Minibinder substitutions against 2-phospho-L-lactate guanylyltransferase

The starting design was an 82-residue minibinder that rested its third and fourth helices, and the loop between them, against 2-phospho-L-lactate guanylyltransferase from Acidimicrobiia. The structures and binding effects described here, however plausible, were computed rather than measured.

Target sequence, possibly one domain of the protein: MQETPSAPGHAPSTTAVVVPLRSLRSGKLRLQSRLDEAARAALIADMANTVISAAHELPVFVVHDDEDVAPWAVERGAVPLRGTHPGLNRAVSEGVAHAGASGHTKAIVAHADLPHAQDLRPVADFDGITLVPDRLRDGTNVLCVPTDIAFPFSYGPGSFAVHLDLANETGCPVRVLEDPALAWDVDHPDDLITGQETRA

Starting binder sequence: NEELSEEFAKKLYEILKKAGLSEEEIREKVAKVEGKDPEKIFLNLAKINGEVENSDLYNEEAAEIFIELIREALEAYKRSLQ

Computed backbone of the complex, before any changes:
């Protein structure tokens, strides 16, 4: 009978974007004292949508821990991946491994709380590892790695210094990209809304 | 200073025990936070946390305590830069 068109591997792009988004309704946000639950959820979704849109034509994998994220991600043109583990480092590692198994050779890991993000594509324009710190050079807002090196993600307090040290240990070329729009994350209600600090 | 390193090593031991690591594994990892260099203590604590979280031994309570320990080490490192 007629062959159905098989899906090609994943996207033809060498680069994919990985966005860890545990839940749209997280009760862990510091903003609970300032916003009701519905307003908080809408704000989380809006920031995550901004980050997904900043991927433009790049395929996006959203790694989540909440069944409600999957249909939301599909509506945004992203591929939902159910994480097997609640930890952020494990979720990111699983997303990057999935991108590699799908044929992408680079992965841009971008946090979901970057309300000024406009374009993630330049983060992959370096043949090596690129780190984009937050405004204080404390955390790591965006991190681009080759998918075949099993980069040992270590998000948490001071992760920029940790990731820079780890990146240098890989032997890959390393670039720090200063990008004011990508450096802006939401850590406190006064930053707009909460950015979840990258836990972990 | 020596007291700071001992405090971090002791807290790390308790966290790893709560996470379910063996005594041998705990000793290996705790040895990485010995010494007096605040930067090295901080970096190694953060790296150990990443290793544990990527293993099958994840424990959410231990992970929350671990993050607070890393924050303490980061603050100690920042103070050493002043």

On binder helix 3, F42, L43 and A46 gathered around target V162, while K47 formed salt bridges with target D165 and E169. Binder E53 hydrogen-bonded to target L88 and N89, binder N54, S55 and D56 engaged target R90, and binder Y58 lay against target H85, P86 and G87. On binder helix 4, I67, I70, R71 and L74 surrounded P157 in a target loop.

The first candidate, K78L, was predicted to underperform the starting design by a wide margin. Binder K78, on helix 4, had only grazed target D138, yet the leucine variant could not be placed reliably on the target. Losing a positive charge near that aspartate may have mattered, but so faint a contact hardly explained the drop.

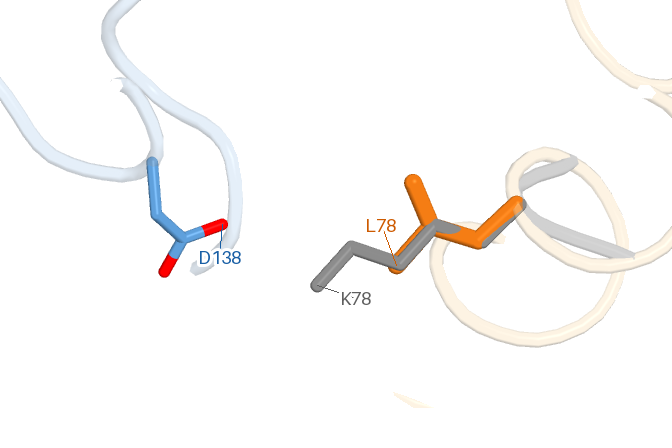
K78L laid onto the earlier design's pose near target D138, with the old side chain gray, the new one orange and target residues blue. The close-ups each come from a single predicted structure, whose polar contacts are dashed; some don't hold up in repeat predictions, and the text doesn't count them.

Computed for I67Y was tighter binding to the target. The isoleucine on binder helix 4 had touched only target P157, whereas tyrosine also covered G156 and hydrogen-bonded to the backbone of Y155. A flat ring probably suited this stretch, where glycine leaves the backbone exposed. Elsewhere, binder E60 gained a salt bridge with target R22, and binder L74 eased away from target P157. This candidate became the current lead.

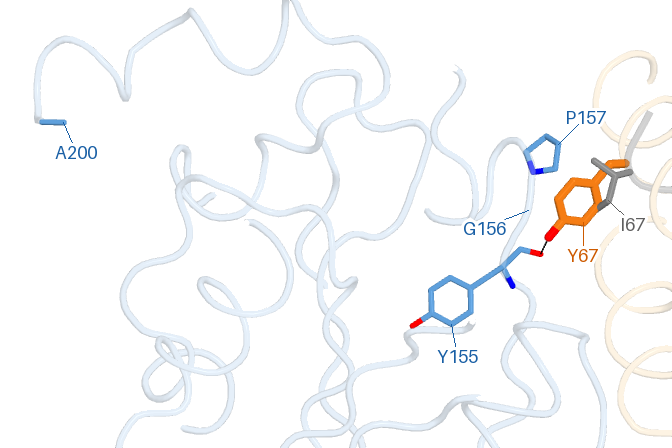
I67Y with target Y155, G156, P157 and A200.

If E53L and N54T were made together, the binder was expected to bind far worse. Binder E53 had hydrogen-bonded to target N89 and the L88 and N89 backbone, and binder N54 to target R90 and S93. No dependable binding arrangement emerged afterwards. Leucine cannot replace a carboxylate's hydrogen bonds, although the two substitutions' effects could not be separated.

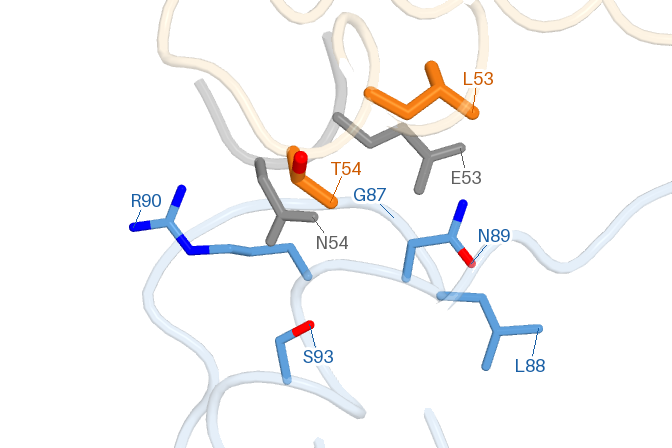
E53L and N54T with target G87, L88, N89, R90 and S93.

Where E53R was combined with Y67I, modelled affinity fell steeply. The pair put a long, positive side chain at the glutamate's site beside target L88 and N89 and withdrew the ring from target G156 and P157. The binder's position became uncertain, and either change could have contributed.

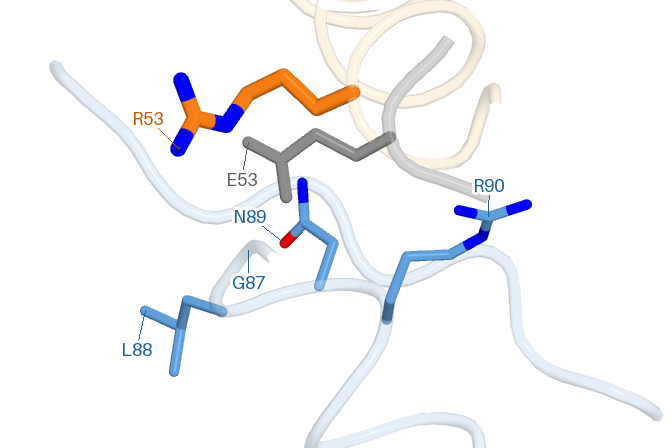
E53R with target G87, L88, N89 and R90.

Predicted affinity for the Y58F variant stayed about the same. In the binder's loop, phenylalanine kept the contacts with target P86 and G87 but lost that with H85. The ring appeared sufficient in this background, and the current lead kept its tyrosine.

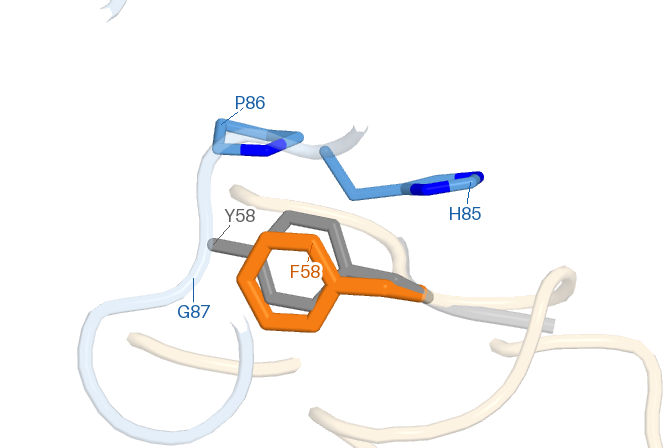
Y58F with target H85, P86 and G87.

The candidate carrying D56H and I70H was predicted to fall far short of the current lead. In the binder's loop, H56 gave up the salt bridge to target R90. On helix 4, H70 kept contact with target P157, hydrogen-bonded to its backbone and reached G156, but binder Y67 lost its hold on target Y155 and G156. New contacts from binder L74 to target P157 and binder K78 to target D138 did not compensate. Histidine may have crowded the tyrosine, though neither substitution was tested alone.

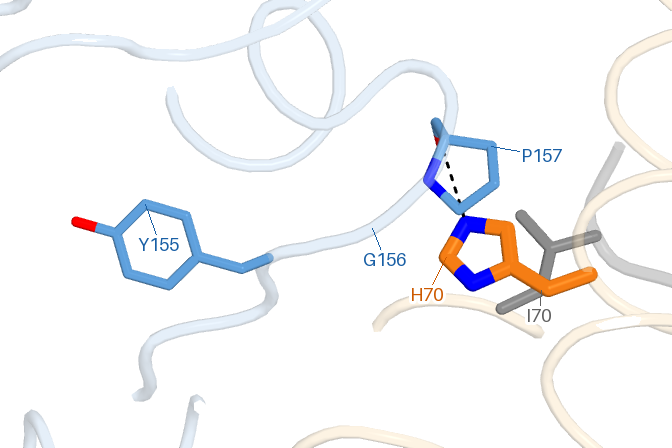
I70H with target Y155, G156 and P157.

For Y58F together with Y67F, computed binding was weaker. Binder F58 again lost target H85, while binder F67 stayed against target G156 and P157 without the hydrogen bond to Y155. Since Y58F alone had been neutral on this lead, the missing hydroxyl at binder position 67 was the likelier cause, though a combined effect remained possible.

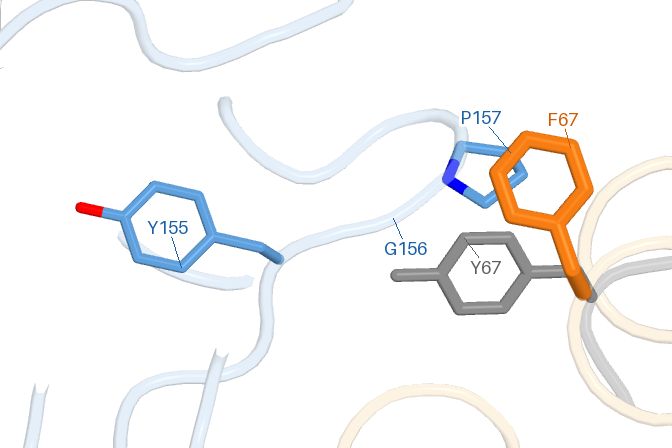
Y67F with target Y155, G156 and P157.

With I70E, the binder was expected to bind worse. Glutamate still met target P157, as binder L74 now did, but binder Y67 lost its contacts with target Y155 and G156. A charged group was probably a poor replacement for isoleucine against the nonpolar proline ring.

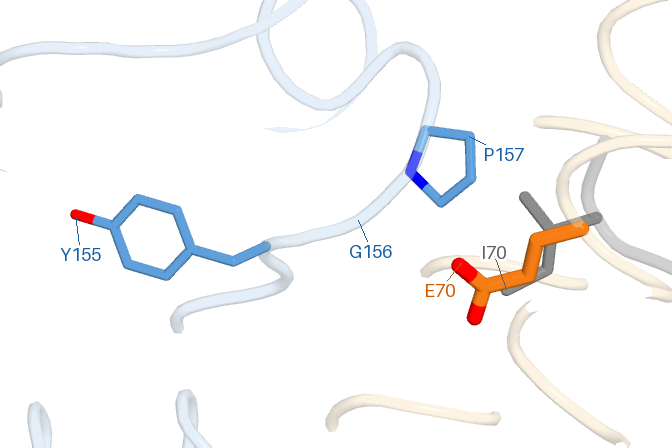
I70E with target Y155, G156 and P157.

Where I70A was made, predicted affinity declined. Alanine remained against target P157, and binder F42 and L74 also reached that proline, while binder Y67 lost its hydrogen bond to target Y155. A lone methyl group probably filled the space too poorly, suggesting that the position needed some bulk as well as nonpolar character.

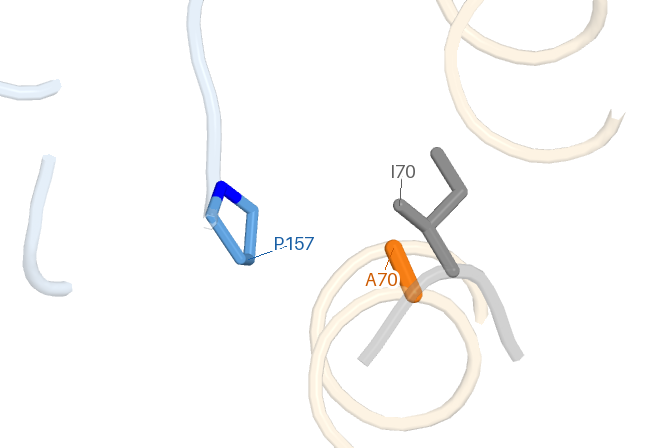
I70A with target P157.

Predicted affinity for the E34L variant was essentially unchanged, and the substitution was not kept. Neither residue at this binder loop position made lasting contact with the target. The hydrogen bond from binder Y67 to target Y155 disappeared here too, so its loss alone seemed insufficient to explain the earlier declines.

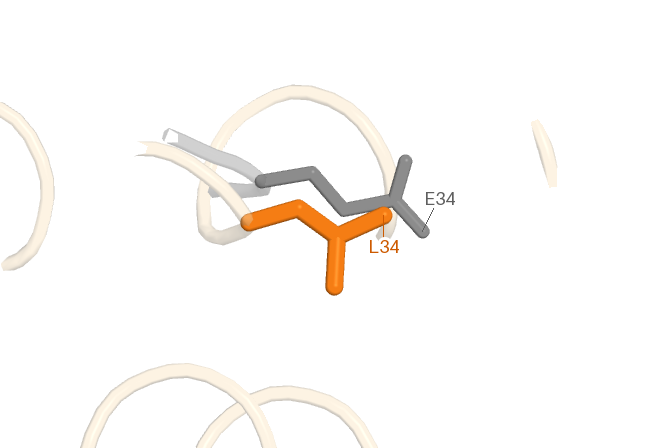
E34L, with no target residue close enough to be drawn.

The L74M variant's modelled binding outperformed the current lead. Leucine on binder helix 4 had only brushed target D138, P157 and G158, whereas methionine settled against P157. Its longer, flexible side chain plausibly reached the proline more easily. Although binder Y67 lost its hydrogen bond to target Y155, this candidate became the current lead, carrying I67Y and L74M.

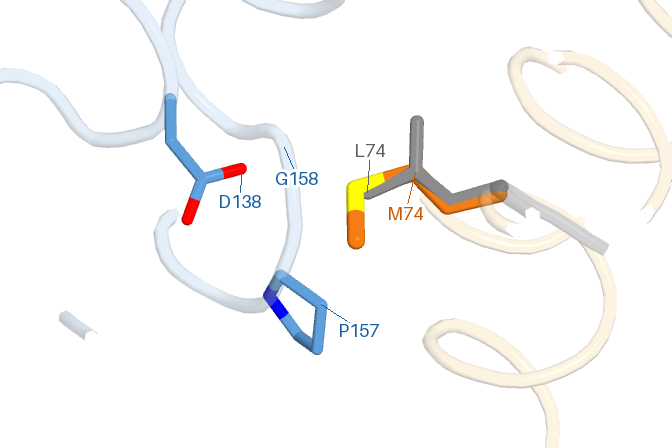
L74M with target D138, P157 and G158.

Computed for N49L was much weaker binding. Asparagine on binder helix 3 had lain just within reach of target N89 and Y155, and leucine retained only a glancing contact with Y155. These contacts did not explain so large a loss, although the site may favor a small polar side chain.

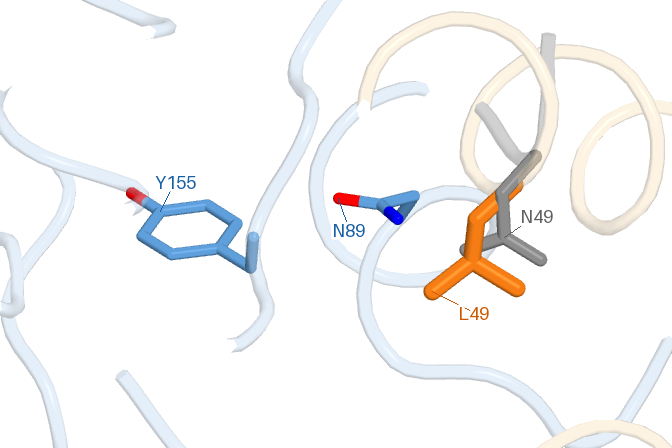
N49L with target N89 and Y155.

When Y58F was made on the lead containing M74, the binder was predicted to bind worse. Both rings lay against target P86 and G87, so the contacts offered no explanation. A substitution that had been neutral in one background did not stay neutral in another.

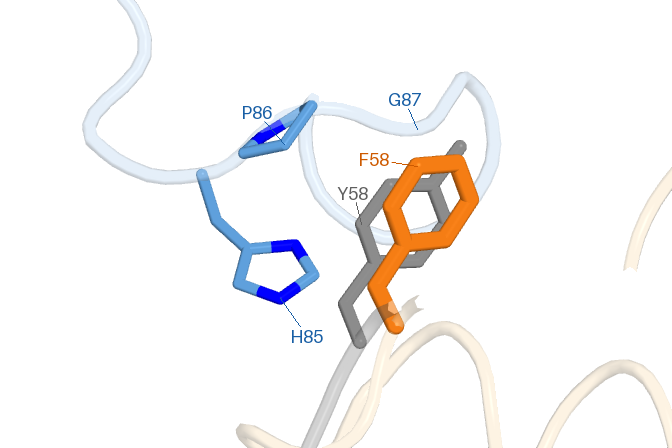
Y58F beside target H85, P86 and G87.

Where E60W was made, modelled affinity dropped. On binder helix 4, tryptophan exchanged the glutamate's salt bridge with target R22 for packing against R22 and P86. The larger surface apparently did not repay the lost charge pairing, or fitted the site less comfortably.

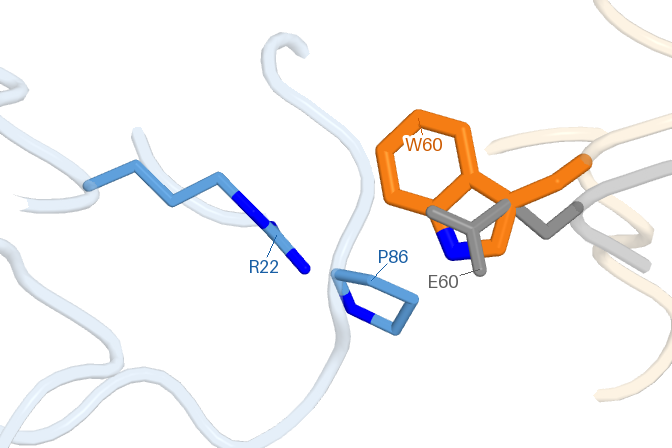
E60W with target R22 and P86.

Predicted affinity for the E53R variant went down sharply. Binder E53 had nestled against target G87 and N89, hydrogen-bonding to the latter's backbone and side chain, and the arginine variant found no convincing placement. Made alone, the substitution suggested that this site needed a hydrogen-bond acceptor. Arginine is a donor, and would also bring positive charge near target R90.

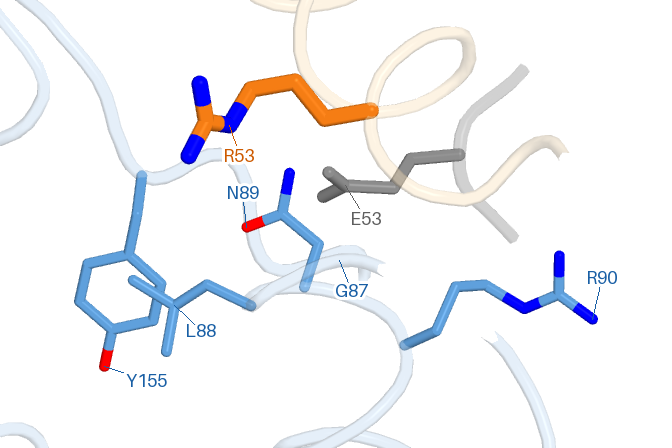
E53R with target G87, L88, N89, R90 and Y155.

For D56G, computed binding was about unaltered, and the current lead stood. Glycine removed the binder loop's salt bridge to target R90. The hydrogen bond from binder S55 to that arginine also went, as did the salt bridge from binder E60 to target R22. These interactions seemed to add little net benefit, perhaps because water competed for them.

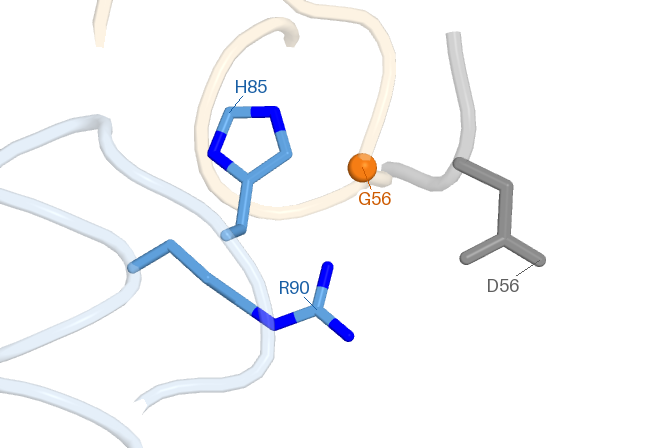
D56G with target H85 and R90.

The candidate combining A46G and I70V was predicted to outperform the current lead. On binder helix 3, glycine largely gave up alanine's contact with target V162, while binder L43 gained packing against target A161 and binder K47 against target D165. Binder V70 stayed on target P157, and binder E53 lost its hydrogen bond to the target N89 backbone. The smaller residues may have let the helices sit closer to the target, but neither could be credited alone. Both were kept.

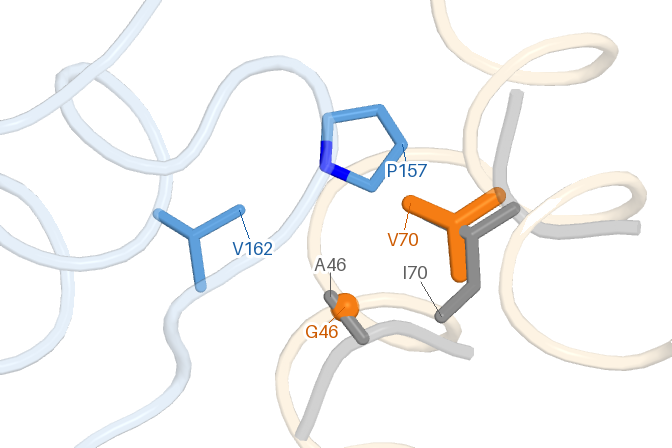
A46G and I70V with target P157 and V162.

That candidate was the best overall. It carried A46G, I67Y, I70V and L74M, had a confidently modelled interface, and was predicted to bind far better than the starting design.

Final binder sequence: NEELSEEFAKKLYEILKKAGLSEEEIREKVAKVEGKDPEKIFLNLGKINGEVENSDLYNEEAAEIFYELVREAMEAYKRSLQ

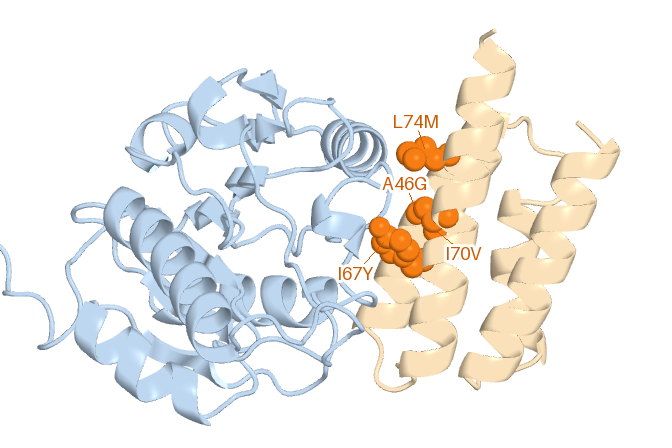
The whole final complex, with the target pale blue, the binder pale orange and the side chains that differ from the start as orange spheres.

The predictions favored a close, largely nonpolar fit around target G156 and P157. On the binder, that meant tyrosine at 67, a branched aliphatic residue such as valine or isoleucine at 70, and methionine at 74, with R71 alongside. Against the target helix bearing V162, the best design used hydrophobic F42 and L43, with K47 pairing with target D165 and E169, though these binder residues were never varied. Glycine at binder 46 was favored in company with V70.

Near target P86 to N89, the predictions favored keeping binder E53 as a hydrogen-bond acceptor, along with N49 and Y58. Binder K78 was preferred to leucine and E60 to tryptophan, whereas the D56 salt bridge appeared dispensable. Other binder changes to avoid were arginine at 53, leucine at 49, and glutamate or alanine at 70. Leucine at 53, threonine at 54, histidine at 56 or 70 and phenylalanine at 67 were also disfavored, but were tested only in pairs.